A lone aspartate among the greasy side chains of a helix marked the binding site on the target, a hydroxymyristoyl-ACP dehydratase from Pseudomonadota.

Target sequence: MDDASCGSFLIAADHPCLPGHFPGRPVVPGVVLLDEALALLFATRPGARLGSLRSVRFRLPVLPGQRVEVRQRSGEGAAVQLACRHDDETVLTASVILA

Starting minibinder, 94 residues: GEIFEFRQISPSRFEARLVVPGVVARMDARVQKNDDGTYDMHFEVEIKNDDGDEYTIDLNYREDPPPPDDELLPAIYIIIYLLLRLLIRYFLRR

That aspartate, the target's Asp35, met Arg89 and Tyr90 on the binder's helix, while Tyr61 on the binder's fifth strand lay against the target's Val31 and Phe58. All structures and outcomes here were computed by a predictive model, with nothing measured in an assay. Each round edited the parent, meaning the best binder so far.

## Round 1: Position 59

The edit p.Leu59Arg put a positive charge on the fifth strand, where leucine had only grazed the target's Val56. The variant ranked worse and was dropped. The model could not place it reliably, so the reason was uncertain, but a long cationic side chain may have been unwelcome near the target's Leu53 and Arg54.

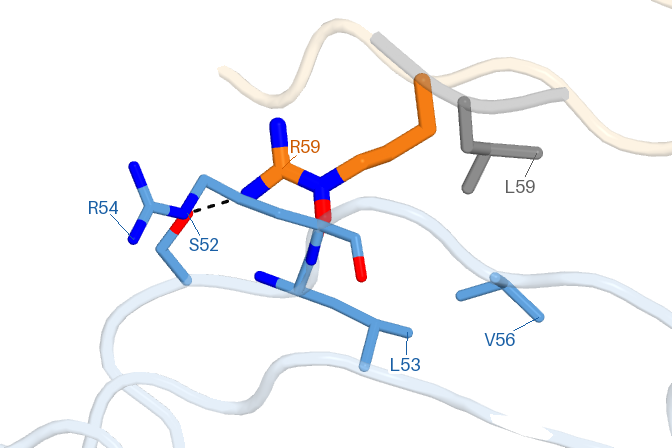
The edit p.Leu59Arg, with the old side chain in gray, the new one in orange, and the target's Ser52, Leu53, Arg54 and Val56 in blue. Throughout, dashed lines are the polar contacts of just the one model drawn; some don't hold up in repeat predictions, and the text doesn't count them.

## Round 2: Positions 62 and 71

Here p.Arg62Leu removed a positive charge near the target's Arg57, and p.Glu71Ser shortened a loop residue resting on the target's Pro23. Predicted affinity hardly moved, and the parent stayed. Leu62 made a backbone hydrogen bond with the target's Phe58, and Ser71 touched its Phe22. Relieving the apparent repulsion brought no net benefit in this pairing.

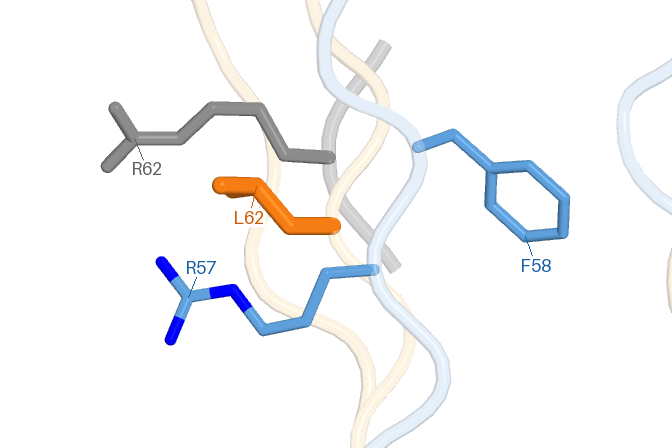
The edit p.Arg62Leu beside the target's Arg57 and Phe58.

## Round 3: Both ends of the helix

The edits were p.Ala75Asp and p.Phe91Met. Ala75 had leaned on the target's Phe22, and Phe91 had brushed its Arg49. The modelled interface improved greatly, and both edits entered the parent.

Asp75 hydrogen-bonded to the target's His21, while Met91 lay against the target's Leu50 and formed a backbone hydrogen bond to its Arg49. The binder's Tyr90 also gained a backbone bond with that leucine. A carboxylate suits a histidine partner, and flexible methionine may have let the helix end settle closer, but neither edit could be credited alone.

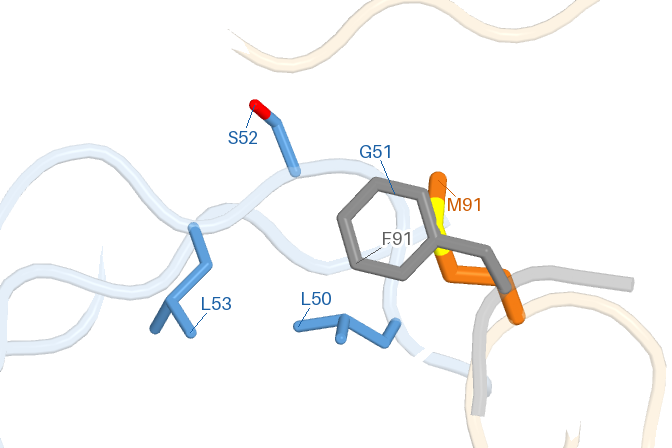
The edit p.Phe91Met near the target's Leu50, Gly51, Ser52 and Leu53.

## Round 4: Position 56

With p.Thr56Tyr, an aromatic ring replaced a strand residue that had no lasting contact with the target. The variant came out ahead in the prediction and became the parent. Tyr56 made no lasting contact either, so the interface offered no explanation.

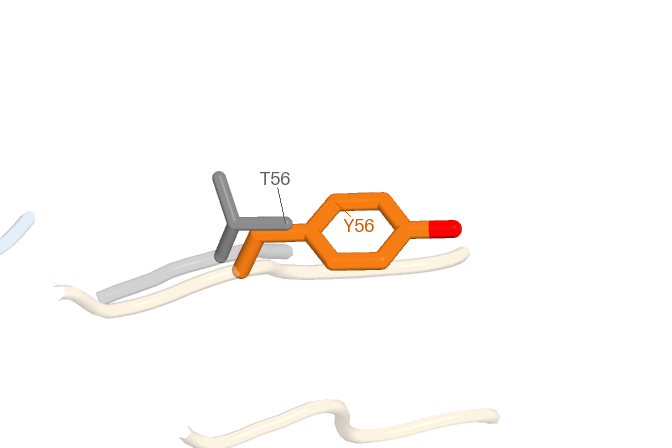
The edit p.Thr56Tyr, with no target residue near enough to draw.

## Round 5: The strand and position 75

This round combined p.Asp58Val, p.Leu59Asn, p.Glu63Tyr and p.Asp75Tyr. Asp58 had skimmed the target's Leu53 and Arg54, Leu59 had covered its Leu53 through Ser55, Glu63 had touched its Phe58, and Asp75 had bonded to its Histidine partner, His21. Predicted affinity decreased sharply, and the set was discarded.

Tyr75 lay against the target's His21 and Phe22 without the hydrogen bond. Asn59 bonded to the backbone of the target's Leu53, but the binder's Asn60 lost its backbone pairing with the target's Arg54. Either disturbance could have contributed.

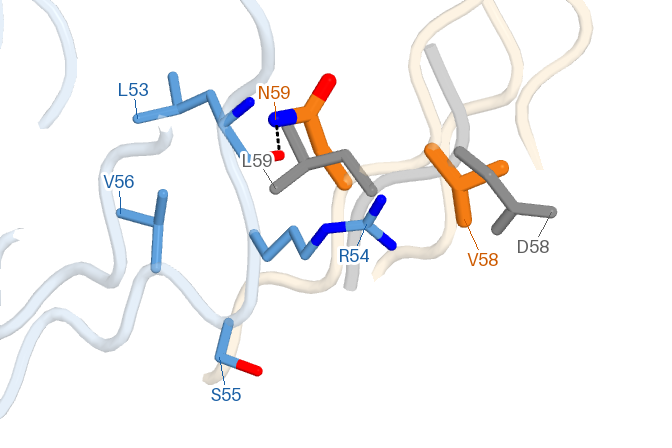
The edits p.Leu59Asn and p.Asp58Val along the target's Leu53 through Val56.

## Round 6: Position 60

The edit p.Asn60Lys changed a residue whose backbone paired with the target's Arg54 and Val56. The ranking was essentially unchanged, so the parent remained. Lys60 kept the same bonds, probably because strands pair through main-chain atoms that both residues share.

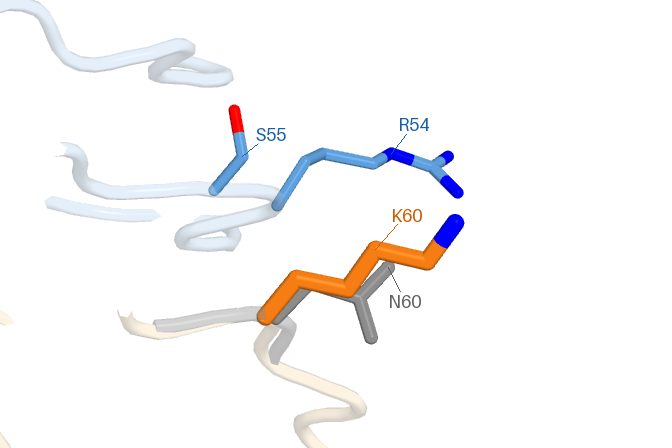
The edit p.Asn60Lys next to the target's Arg54 and Ser55.

## Round 7: Strand and mid-helix

On the strand, p.Asp58Glu and p.Glu63Ile altered residues beside the target's Leu53 and Phe58, respectively. On the helix, p.Ile79Leu changed a contact with the target's Val31, and p.Leu86Lys replaced a leucine nestled against its Leu34, Asp35 and Leu38. By the model, this variant was far less likely to bind, and it was set aside. No dependable binding arrangement emerged. Burying lysine among leucines was a plausible cost, though it was not tested alone.

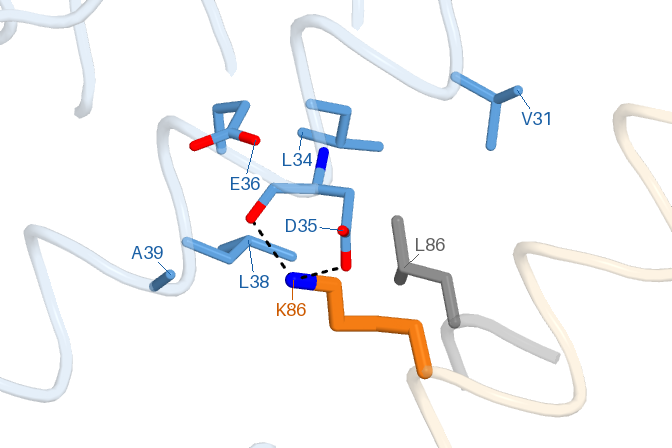
The edit p.Leu86Lys facing the target's helix, including Leu34, Asp35 and Leu38.

## Round 8: Positions 59 and 90

The edit p.Leu59Thr shrank the side chain covering the target's Leu53 through Ser55, while p.Tyr90Phe removed the hydroxyl from a residue hydrogen-bonded to the target's Asp35 and Ala39. The pair finished level in the prediction and was not kept.

Thr59 bonded to the backbone of the target's Leu53. Phe90 lost those bonds to the target's helix but still fitted against its Asp35, Leu38, Ala39, Phe42 and Leu50, suggesting that the ring mattered more than the hydroxyl.

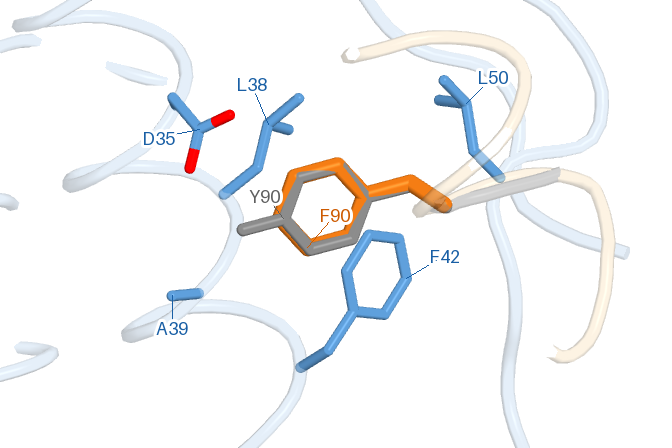
The edit p.Tyr90Phe among the target's Asp35, Leu38, Ala39, Phe42 and Leu50.

## Round 9: Position 83

The binder's Leu83, in light contact with the target's Val31 and Leu53, was exchanged for its isomer by p.Leu83Ile. The modelled interface deteriorated, and leucine stayed. Ile83 did press against the target's Val31, but branching close to the backbone may have suited this helical position poorly.

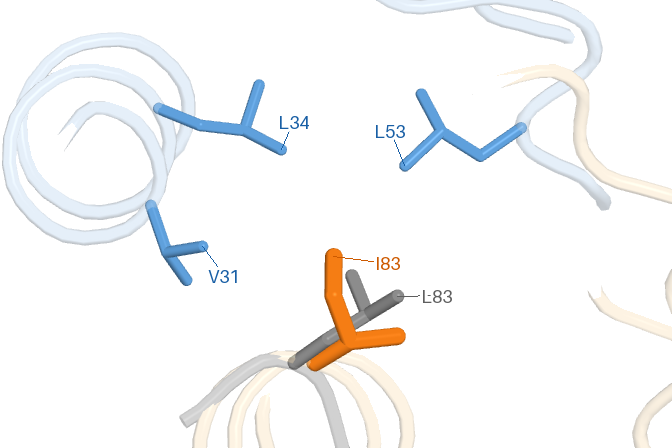
The edit p.Leu83Ile near the target's Val31, Leu34 and Leu53.

## Round 10: Three charges and a leucine

The edits were p.Asp58Phe, p.Asp64Glu, p.Leu87Tyr and p.Arg89Gln. Asp64 and Arg89 had formed salt bridges with the target's Arg57 and Asp35, respectively, while Asp58 and Leu87 had just reached its Leu53. The variant ranked far worse and was dropped.

Glu64 bridged to the target's Arg59 instead, Gln89 lost the ion pair, and Tyr87 touched the target's Leu50. Backbone pairing with the target's Arg54 also disappeared. Weaker anchoring of both helix and strand was a likely cause.

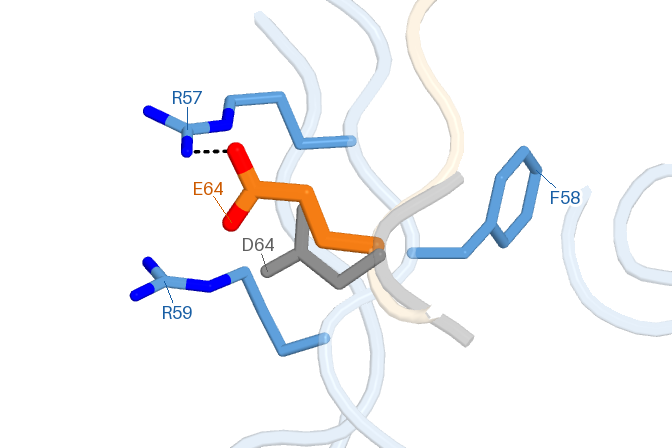
The edit p.Asp64Glu beside the target's Arg57, Phe58 and Arg59.

## Round 11: From strand to loop

This round joined p.Tyr55Met, p.Tyr61Leu, p.Arg62Trp and p.Pro65Ile. Tyr55 had lacked a stable partner. Tyr61 had touched the target's Val31 and Phe58, Arg62 its Arg57, and Pro65 its Arg59 through Pro61. Predicted affinity held steady, and so did the parent.

Leu61 lay on the target's Val56 and Phe58, Trp62 spread over its Ser55 and Arg57, and Ile65 touched only its Leu60. Gains and losses may have cancelled.

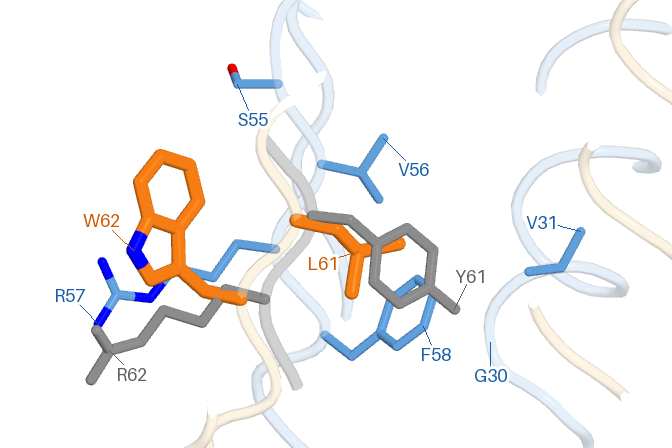
The edits p.Arg62Trp and p.Tyr61Leu near the target's Val31 and Ser55 through Phe58.

## Round 12: Positions 58 and 83

The edits p.Asp58Phe and p.Leu83Asn changed residues that had both grazed the target's Leu53, with Leu83 also near its Val31. The design came out far behind in the prediction and was discarded.

Phe58 found little to touch, Asn83 met the target's Val31, and the binder's strand lost contacts with the target's Arg54 and Ser55. A polar amide probably fitted these greasy surroundings badly, although Phe58 could have shared the blame.

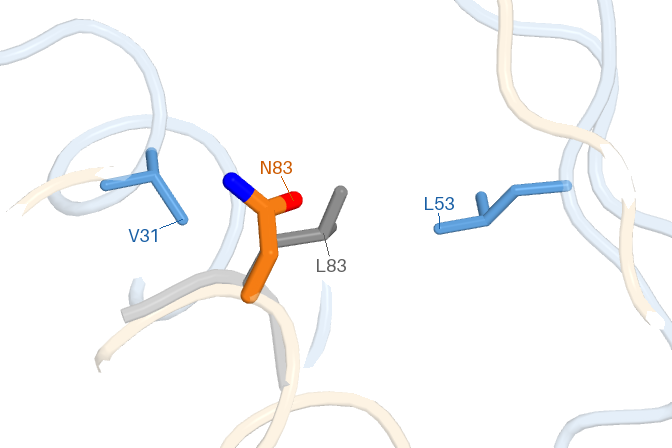
The edit p.Leu83Asn by the target's Val31 and Leu53.

## Round 13: Positions 26, 60, 61 and 65

Here p.Arg26Thr, at a third-strand position without stable target contact, accompanied p.Asn60Lys, p.Tyr61Leu and p.Pro65Ile. Asn60 had paired with the target's strand, Tyr61 had met its Val31 and Phe58, and Pro65 had rested on its Arg59 through Pro61. Predicted affinity increased, and all four edits passed into the parent.

Lys60 preserved the pairing, Leu61 touched the target's Val56 and Phe58, and Ile65 spanned its Phe58 through Pro61. The binder's Leu87 also settled against the target's Leu53. Better hydrophobic fit was plausible, but three of these edits had appeared in neutral rounds, so context seemed to matter.

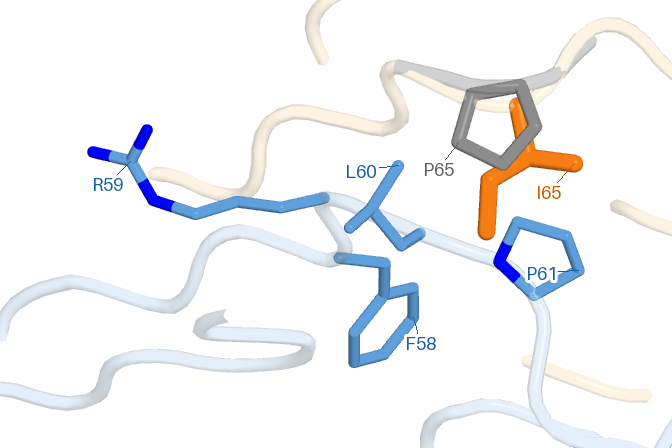
The edit p.Pro65Ile against the target's Phe58, Arg59, Leu60 and Pro61.

## Round 14: Two glutamates

The edit p.Asp64Glu lengthened the acid paired with the target's Arg57, and p.Met91Glu put a charge where methionine had covered the target's Leu50. The modelled interface deteriorated markedly, and neither was kept.

Glu64 bridged to both the target's Arg57 and Arg59, but Glu91 scarcely reached its Leu50 and lost the backbone bond to its Arg49. Extra salt bridges apparently could not offset looser packing, though either edit might have been responsible.

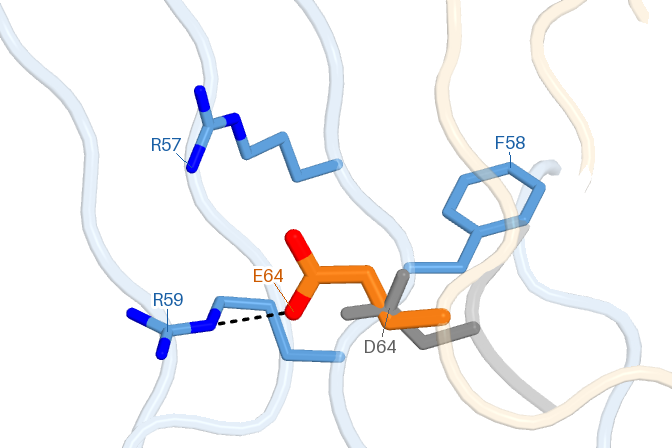
The edit p.Asp64Glu with the target's Arg57 through Arg59.

## Round 15: Loop and late helix

In the loop, p.Ile65Tyr and p.Pro68Asn replaced residues lying on the target's Phe58 through Pro61 and on its Phe22, respectively. In the helix, p.Leu86Lys and p.Tyr90Glu charged residues that had covered the target's Asp35 and Leu38. The model judged binding less likely, and the parent stood.

Tyr65 kept the old contacts, while Asn68 left the target's Phe22. Lys86 gained a salt bridge to the target's Asp35, but Glu90 retained only its Leu50. Losing the broad aromatic contact probably outweighed the new ion pair.

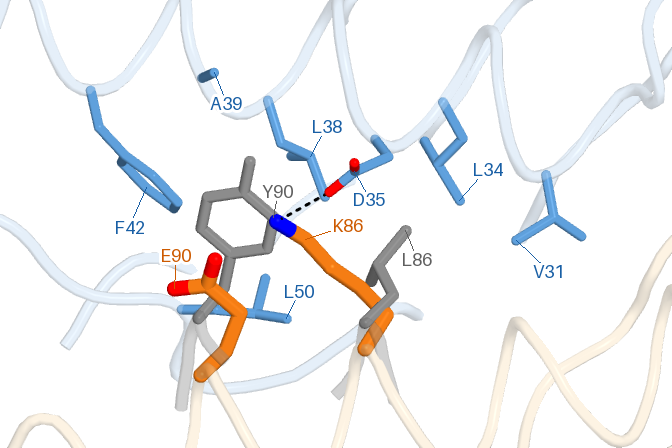
The edits p.Tyr90Glu and p.Leu86Lys near the target's Asp35, Leu38, Phe42 and Leu50.

## Round 16: Acids to amides

The edits p.Glu63Gln and p.Asp75Asn neutralized one residue touching the target's Phe58 and another bonded to its His21. The variant ranked alongside the parent and was not adopted. Gln63 kept its contact, and Asn75 stayed on the target's Phe22 without the histidine bond, suggesting that this bond was dispensable.

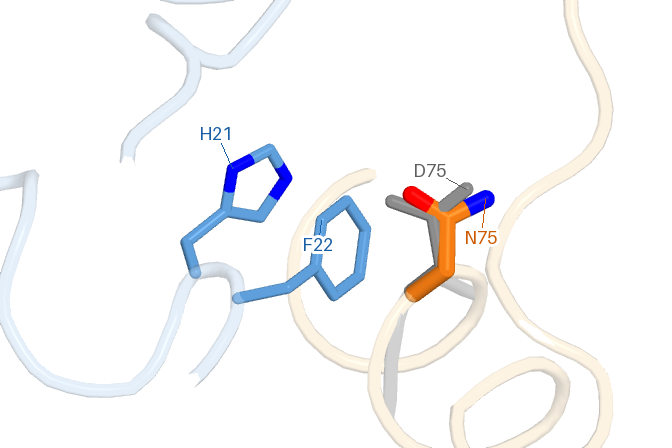
The edit p.Asp75Asn beside the target's His21 and Phe22.

## Round 17: Four nonpolar replacements

This round made p.Ile65Pro, p.Asp75Leu, p.Ile76Val and p.Leu86Ile. Ile65 had spanned the target's Phe58 through Pro61, Asp75 had met its His21 and Phe22, and Leu86 its Leu34, Asp35 and Leu38. Ile76 had no regular partner. The variant fell behind in the prediction and was dropped.

Pro65 lost the target's Phe58, Leu75 disengaged, and Ile86 traded the target's leucines for its Val31. The binder's Pro67 also left the target's Phe22. Shape seemed to count for more than greasiness alone.

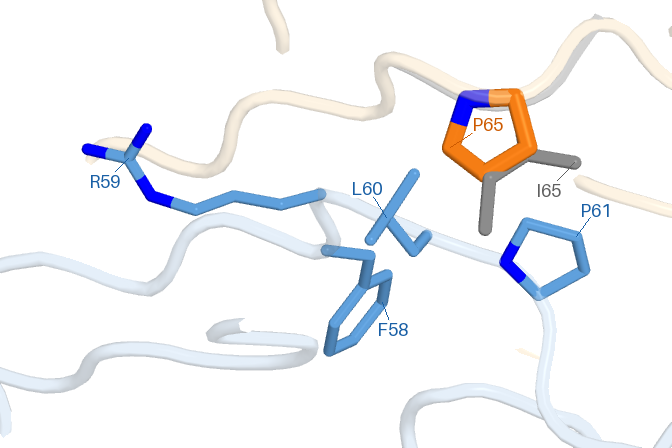
The edit p.Ile65Pro along the target's Phe58 through Pro61.

## Round 18: Positions 62 and 83

The edit p.Arg62Trp removed the charge beside the target's Arg57, and p.Leu83Met changed a light contact with its Val31 and Leu53. The prediction showed no clear difference, so the parent was retained.

Trp62 kept the backbone pairing and covered the target's Ser55 and Arg57, while Met83 pressed on its Leu53. Methionine, nonpolar and unbranched, appeared acceptable where isoleucine had not been.

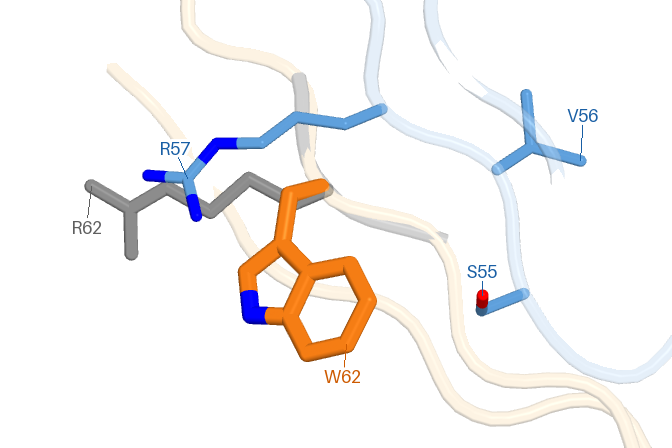
The edit p.Arg62Trp over the target's Ser55, Val56 and Arg57.

## The resulting design

The best design came from round 13 and ranked far better than the start. It carried p.Arg26Thr, p.Thr56Tyr, p.Asn60Lys, p.Tyr61Leu, p.Pro65Ile, p.Ala75Asp and p.Phe91Met.

Final sequence: GEIFEFRQISPSRFEARLVVPGVVATMDARVQKNDDGTYDMHFEVEIKNDDGDEYYIDLKLREDIPPPDDELLPDIYIIIYLLLRLLIRYMLRR

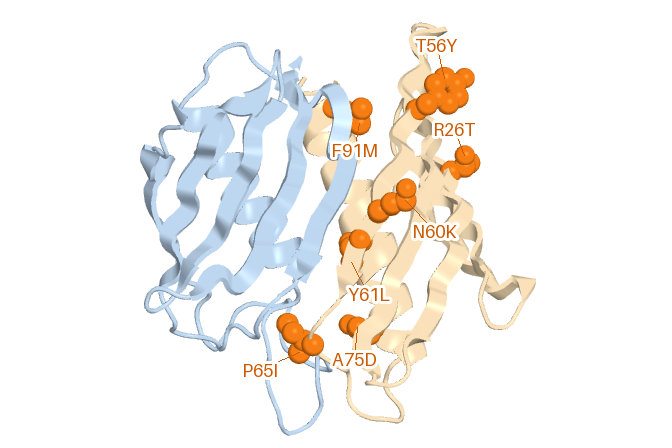
The final complex, with the target in pale blue, the binder in pale orange, and side chains that differ from the start as orange spheres.

## What the predictions favored

The predictions favored a binder whose positions 60, 62 and 64 paired backbone to backbone with the target's Arg54, Val56 and Phe58. Side chains at 60 and 62 could vary, while the binder's Leu59, Leu61 and Ile65 supplied nonpolar packing and its Asp64 met the target's Arg57.

On the binder's helix, they favored leucine or methionine at 83, leucine at 86, an aromatic ring at 90 and methionine at 91, with Arg89 facing the target's Asp35. A small polar residue, aspartate or asparagine, suited position 75 beside the target's His21 and Phe22.

They disfavored arginine at 59 and isoleucine at 83. Designs with charges at 86, 90 or 91, asparagine at 83, bulk at 75, glutamate at 64 or a replacement for Asp58 also ranked worse, although those edits were only tried in combination.